A valine sits on a helix of this target between an arginine and a leucine, a greasy spot in strongly basic surroundings. The target is the XRE-family helix-turn-helix domain of a DNA-binding transcriptional regulator from Sphingobacteriaceae, and the binder is a nanobody. Every structure here, and every gain, loss or draw, was computed rather than measured.

The target: MKIGHRLKIIRVLRKIEPIVMAEKLSISESTYRRYERNESEPTLSILYKIAEVFEIKIADLLDDEMNISLPCLLVGKKT

The starting nanobody: QVQLQESGGGLVQPGGSLRLSCAASGSTIKDYWIGWYRQDPGKGRELVALILTDGETLYAGSVKGRFTISRDNAKNTVYLEMSSLKPEDTAVYYCNAIDDTPYGRGDSFWGQGTQVTVSS

Folding the sequences together gives this model.
Amino acid sequence: MKIGHRLKIIRVLRKIEPIVMAEKLSISESTYRRYERNESEPTLSILYKIAEVFEIKIADLLDDEMNISLPCLLVGKKT
Amino acid sequence: QVQLQESGGGLVQPGGSLRLSCAASGSTIKDYWIGWYRQDPGKGRELVALILTDGETLYAGSVKGRFTISRDNAKNTVYLEMSSLKPEDTAVYYCNAIDDTPYGRGDSFWGQGTQVTVSS
Repeated sequence: MKIGHRLKIIRVLRKIEPIVMAEKLSISESTYRRYERNESEPTLSILYKIAEVFEIKIADLLDDEMNISLPCLLVGKKT
Repeated sequence: QVQLQESGGGLVQPGGSLRLSCAASGSTIKDYWIGWYRQDPGKGRELVALILTDGETLYAGSVKGRFTISRDNAKNTVYLEMSSLKPEDTAVYYCNAIDDTPYGRGDSFWGQGTQVTVSS
């Protein structure tokens, strides 16, 4: 799986809008969305920032498998 | 807006198999990411399988090789085929549709759940 696709999966599962990612990374939304579409590759520095935003290790961000602890819905929020 | 109904749960012996179904109405399922989650009492929901709009699939490590997610757009239905079931797989299983839009945060729509019990 290409890295941009994986970024999108994690972002969507975490319920984060692309513009919020861009703001946290201090880049334009257009630049961020190009990363998700694999139209440009983020630098290692940007990948570390993304991993920080997602609260995961960068190694887990680069892993091809769904071994990342993905957030469940918060307990008690469904009521 | 999409509405989801799970079915196919039940009681099964360890090593057995079940197929869960997630039937959608109100919208076509082809435009959604569909996930299966499971939940033990008093705990949060764990994502076990996900199928994307392009057909790519992802599995939790605990179920990889035993569970298979698939989508039938003609029937507007997603399946979870579970094999080699273990007592640890006992849970309420929920289907979740995620609205995949370029600018959205991925709004979610949930079914009501179906109980799977694996008991020796």

Numbering runs sequentially along each chain, not by an antibody scheme. At the outset, the nanobody's CDR1 and CDR2 covered the target helix around Ile9, Val12 and Leu13, while CDR3 reached Lys8, Arg11, Lys15 and Arg33. Each new design was built on the best so far, the working design, and compared with it.

The first replacement was L52W, in CDR2, where the leucine lay against the target's His5 and Ile9. This design ranked lower, and no reliable pose emerged. Tryptophan may be too bulky for that spot.

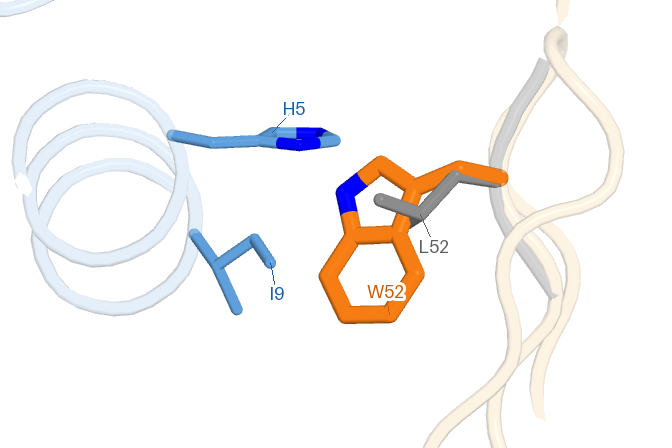
L52W laid onto the earlier pose near His5 and Ile9, with the old side chain gray, the new one orange and target residues blue. These views use one predicted model apiece and draw its polar contacts as dashes; the text counts only contacts that most of the models share.

I98V and P102D changed two CDR3 residues that only grazed the target, the first at Val12 and Leu13, the second at Pro18 and Arg33. Predicted binding was essentially unchanged. The nanobody's Asp102 formed a salt bridge with target Lys8 while its Asp100 lost one, so the acids seem merely to have traded places.

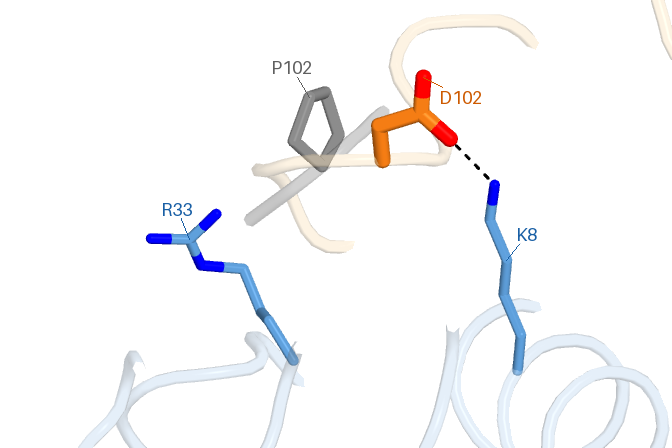
P102D with the target's Lys8 and Arg33.

I98V was next paired with Y103G, removing a CDR3 tyrosine that lay against target Arg33 and hydrogen-bonded to it. The design ranked about level, and the working design stayed. Gly103 made no lasting contact, but the nanobody shifted and its framework paired backbone to backbone with the target's Ile68 and Leu70, perhaps offsetting the loss.

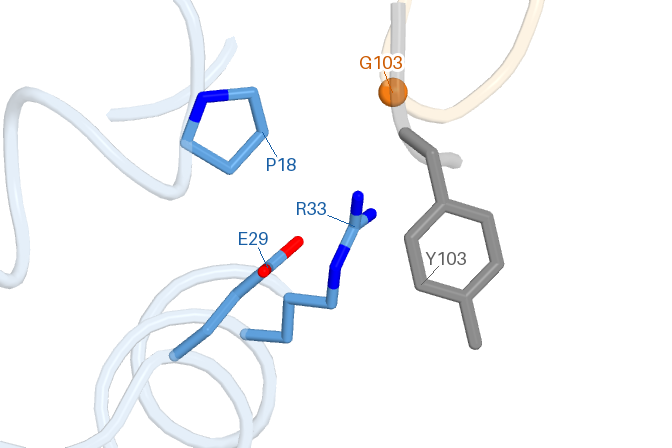
Y103G with the target's Pro18, Glu29 and Arg33.

W33K and Y103K put lysines in place of that tyrosine and of the CDR1 tryptophan covering target Lys8, Ile9 and Val12. The modelled interface deteriorated sharply, leaving no dependable pose. Lost aromatic packing and added positive charge against a basic surface are both plausible causes.

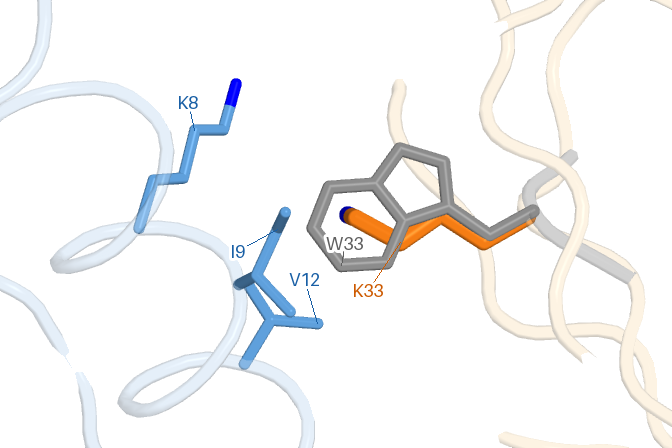
W33K laid onto the earlier pose near the target's Lys8, Ile9 and Val12.

P102D returned with G106I, replacing a CDR3 glycine whose backbone hydrogen-bonded to target Lys15. The pair was predicted to boost binding and became the working design. In a shifted pose, Ile106 settled against the target's Val12 and Lys15, while Asp102 only brushed Arg33. The added hydrophobic contact is a likely contributor, though G106I was not tested alone.

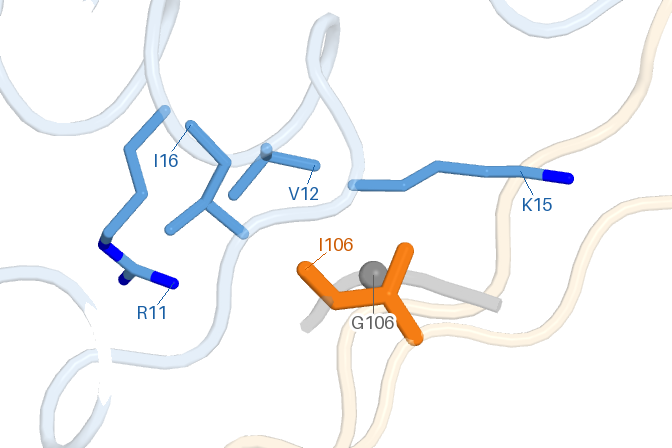
G106I with the target's Arg11, Val12, Lys15 and Ile16.

D100Y and S108D followed, both in CDR3. The aspartate had formed a salt bridge with target Lys8 and touched Val12, and the serine had hydrogen-bonded to Lys15. This design came out far ahead in the prediction, and both replacements were carried forward. Tyr100 lay against Lys8 and Val12 and hydrogen-bonded to the lysine, while Asp108 packed against Lys15 and formed a salt bridge with it. A lysine offers a carbon stem as well as a charged tip, and tyrosine can use both.

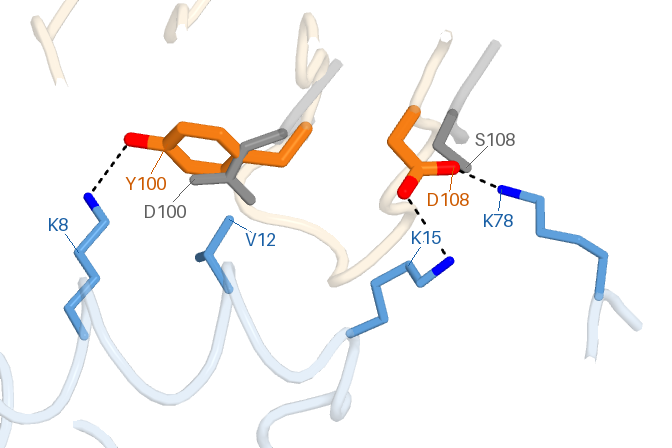
D100Y and S108D with the target's Lys8, Val12, Lys15 and Lys78.

L58F and Y100E altered that tyrosine and a CDR2 leucine touching the target's Met1, Ile9 and Met66. The result was a poorer predicted binder. Phe58 lost Met1, and Glu100 formed a salt bridge with Lys8 but no longer packed against it. Charge pairing apparently could not make up for the lost packing.

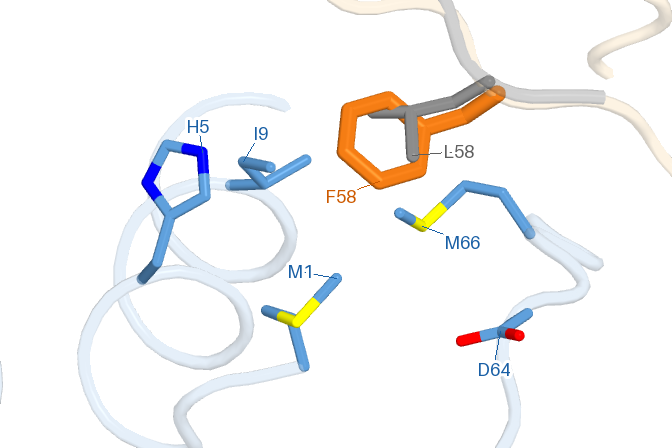
L58F with the target's Met1, His5, Ile9, Asp64 and Met66.

W33V and I106G shrank two nanobody residues that shared target Val12, the tryptophan also touching Ile9 and the isoleucine Lys15. The design ranked far lower. Val33 reached only Ile9, and Gly106 returned to its backbone hydrogen bond with Lys15. The pose moved, breaking the framework pairing with target Ile68 and Leu70, which the working design had by now acquired. Uncovering Val12 probably contributed.

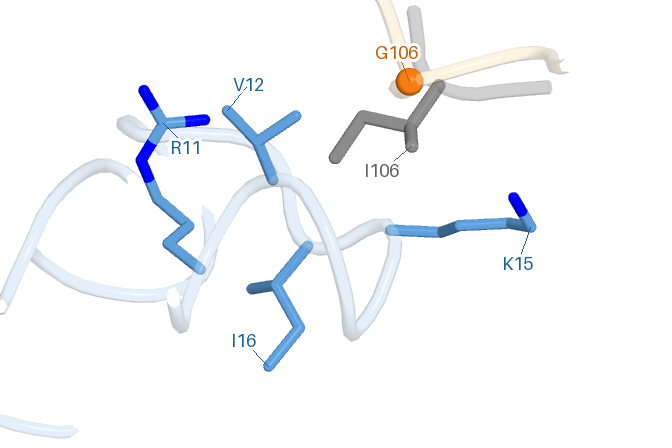
I106G with the target's Arg11, Val12, Lys15 and Ile16.

I106Y alone put an aromatic ring where the isoleucine met target Val12 and Lys15. It was predicted to diminish binding. Tyr106 hydrogen-bonded to Arg11 and lay along Lys15, Ile16 and Glu17, but left Val12. A compact aliphatic side chain seems to fit here better, even with fewer partners.

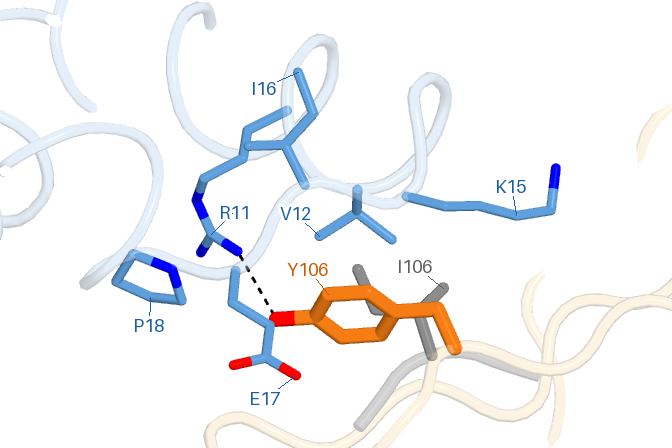
I106Y with the target's Arg11, Val12 and Lys15 through Pro18.

Y100V, also alone, replaced the tyrosine that engaged target Lys8 and Val12. It came out behind in the prediction. Val100 still touched Val12 but lost Lys8, suggesting that this position needs reach as well as hydrophobicity.

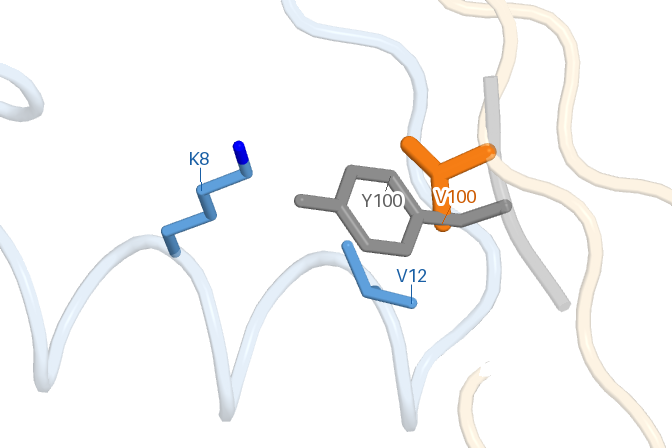
Y100V with the target's Lys8 and Val12.

L50Y and Y100G changed the same tyrosine and the CDR2 leucine resting on target Leu13. The modelled interface deteriorated. Tyr50 met Ile9 instead of Leu13, and Gly100 scarcely reached Lys8. Either loss could account for the result.

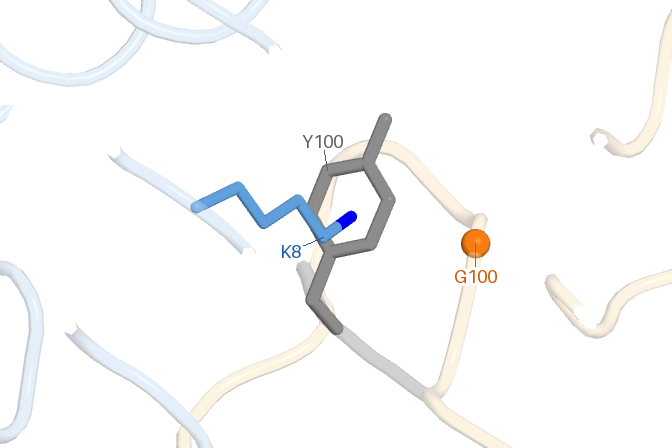
Y100G near the target's Lys8, with the old nanobody laid onto the new pose.

W33D and D108H replaced the tryptophan over target Ile9 and Val12 and the aspartate paired with Lys15. This was a much poorer predicted binder, with no convincing pose. An acid is ill suited to covering hydrophobic residues, although the histidine's share cannot be separated.

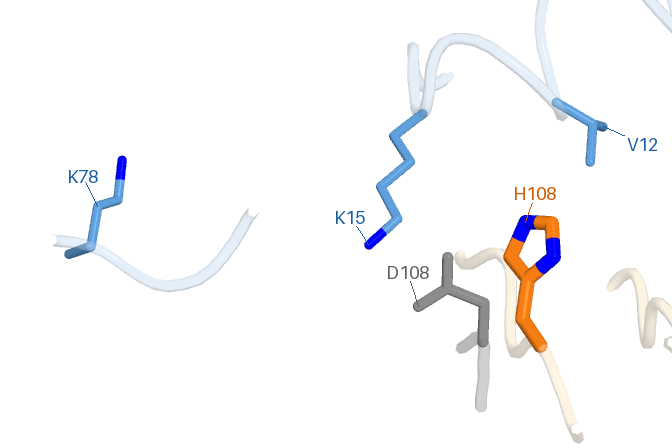
D108H with the target's Val12, Lys15 and Lys78.

L58A and Y59K changed CDR2 neighbours: the leucine on target Met1, Ile9 and Met66, and a tyrosine paired backbone to backbone with Met66. The design ranked lower. Ala58 touched Met66 and Ile68 but lost Met1 and Ile9, Lys59 lost the pairing, and the framework slid from target Leu70 to Val75. These two positions may help hold the target's tail in register.

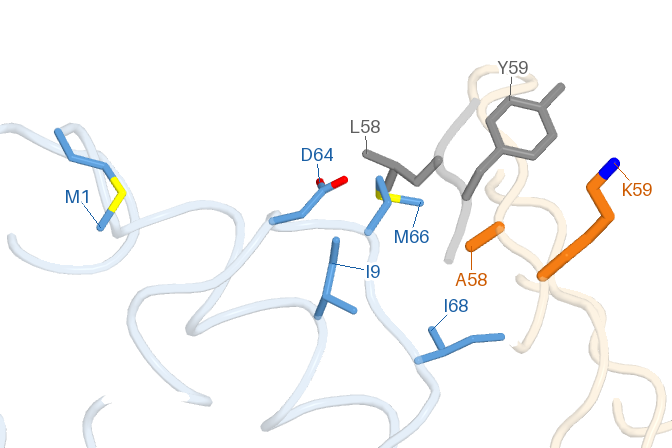
L58A and Y59K with the target's Met1, Ile9, Asp64, Met66 and Ile68.

L58I and G104N revisited that leucine along with a CDR3 glycine that skimmed target Glu17 and Pro18. The pair was predicted to diminish binding greatly. Ile58 lost Met1, Asn104 made little contact, and the nanobody's Tyr59 no longer paired with Met66. These modest changes do not readily explain so large a drop.

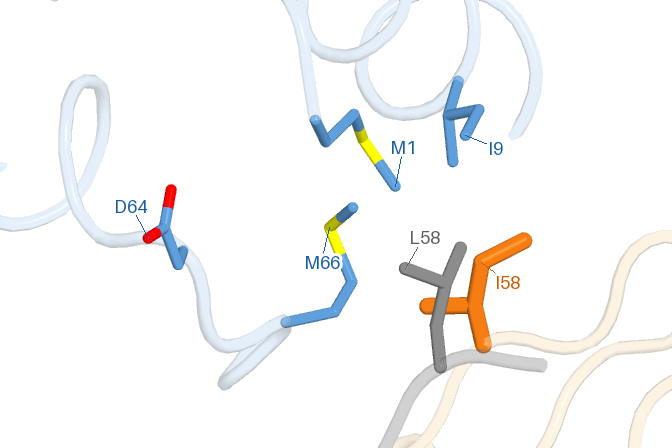
L58I with the target's Met1, Ile9, Asp64 and Met66.

W33N changed only the tryptophan on target Ile9 and Val12. The design fell far behind in the prediction and had no trustworthy pose. With no other replacement to blame, this suggests that the large hydrophobic ring anchors the interface.

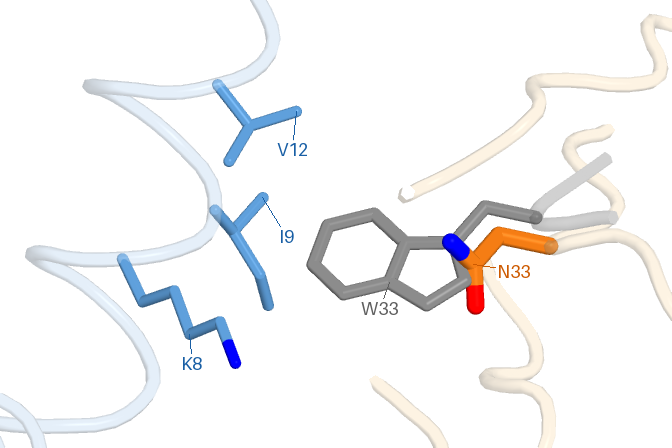
W33N laid onto the earlier pose near the target's Lys8, Ile9 and Val12.

E56Y and I106Y put tyrosines in place of a CDR2 glutamate hydrogen-bonded to target His5 and the isoleucine on Val12 and Lys15. The modelled interface deteriorated markedly. Tyr56 lay against His5 and Ile9, while Tyr106 kept Val12 and Lys15 and hydrogen-bonded to Arg11 and the Ile16 backbone. However, the pose shifted, losing the Leu13 contact and the pairing with Ile68 and Leu70. The rings may have gained local contacts at the expense of overall fit.

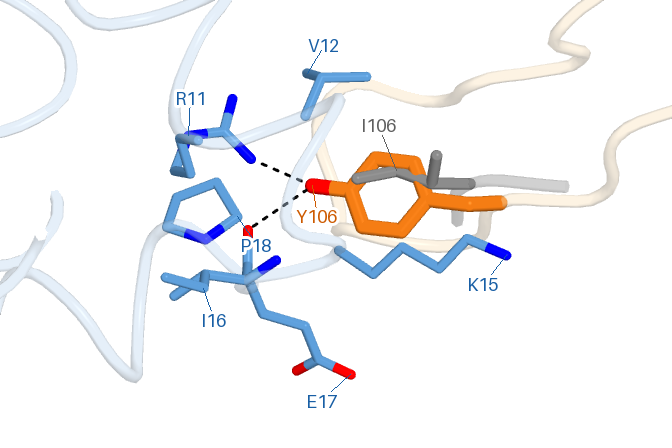
I106Y with the target's Arg11, Val12 and Lys15 through Pro18.

D108I replaced the aspartate that lay against target Lys15 and formed a salt bridge with it. It was a better predicted binder and became the working design. Ile108 kept the packing without the charge pair. Covering the lysine's stem was apparently worth more than an exposed salt bridge, which competes with water.

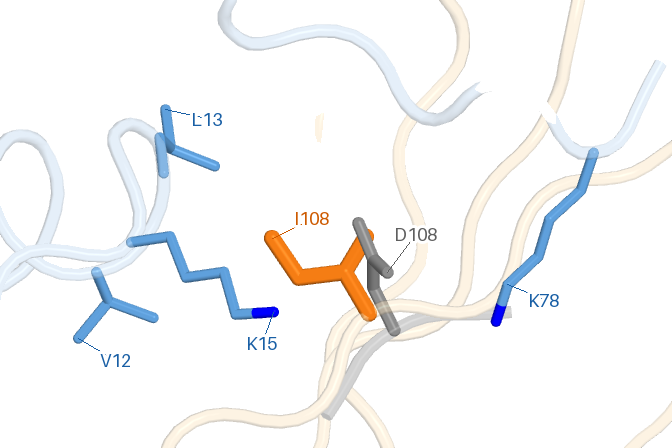
D108I with the target's Val12, Leu13, Lys15 and Lys78.

That design was the best overall. Carrying D100Y, P102D, G106I and S108I, it ranked far higher than the start and had a confidently predicted interface.

Its sequence: QVQLQESGGGLVQPGGSLRLSCAASGSTIKDYWIGWYRQDPGKGRELVALILTDGETLYAGSVKGRFTISRDNAKNTVYLEMSSLKPEDTAVYYCNAIDYTDYGRIDIFWGQGTQVTVSS

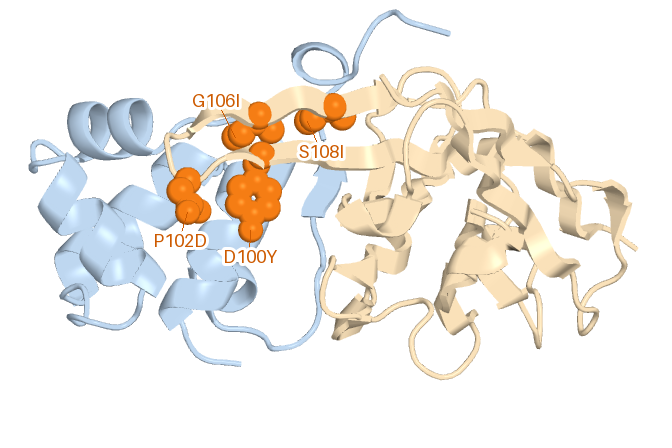
The final complex, with the target pale blue, the nanobody pale orange and side chains that differ from the start as orange spheres.

Against this target, the predictions favor hydrophobic cover for the helix at Ile9, Val12 and Leu13, supplied by the nanobody's Trp33 and its leucines at 50, 52 and 58. They favor packing along the target's lysines over simply matching their charge, with a tyrosine at nanobody position 100 for Lys8 and isoleucines at 106 and 108 for Lys15. The best model also kept Glu56 on target His5, and paired the backbones of the nanobody's Tyr59, Leu47 and Arg45 with the target's Met66, Ile68 and Leu70. They disfavor small or polar residues at nanobody position 33, a short side chain at 100, and bulky rings at 52 or 106.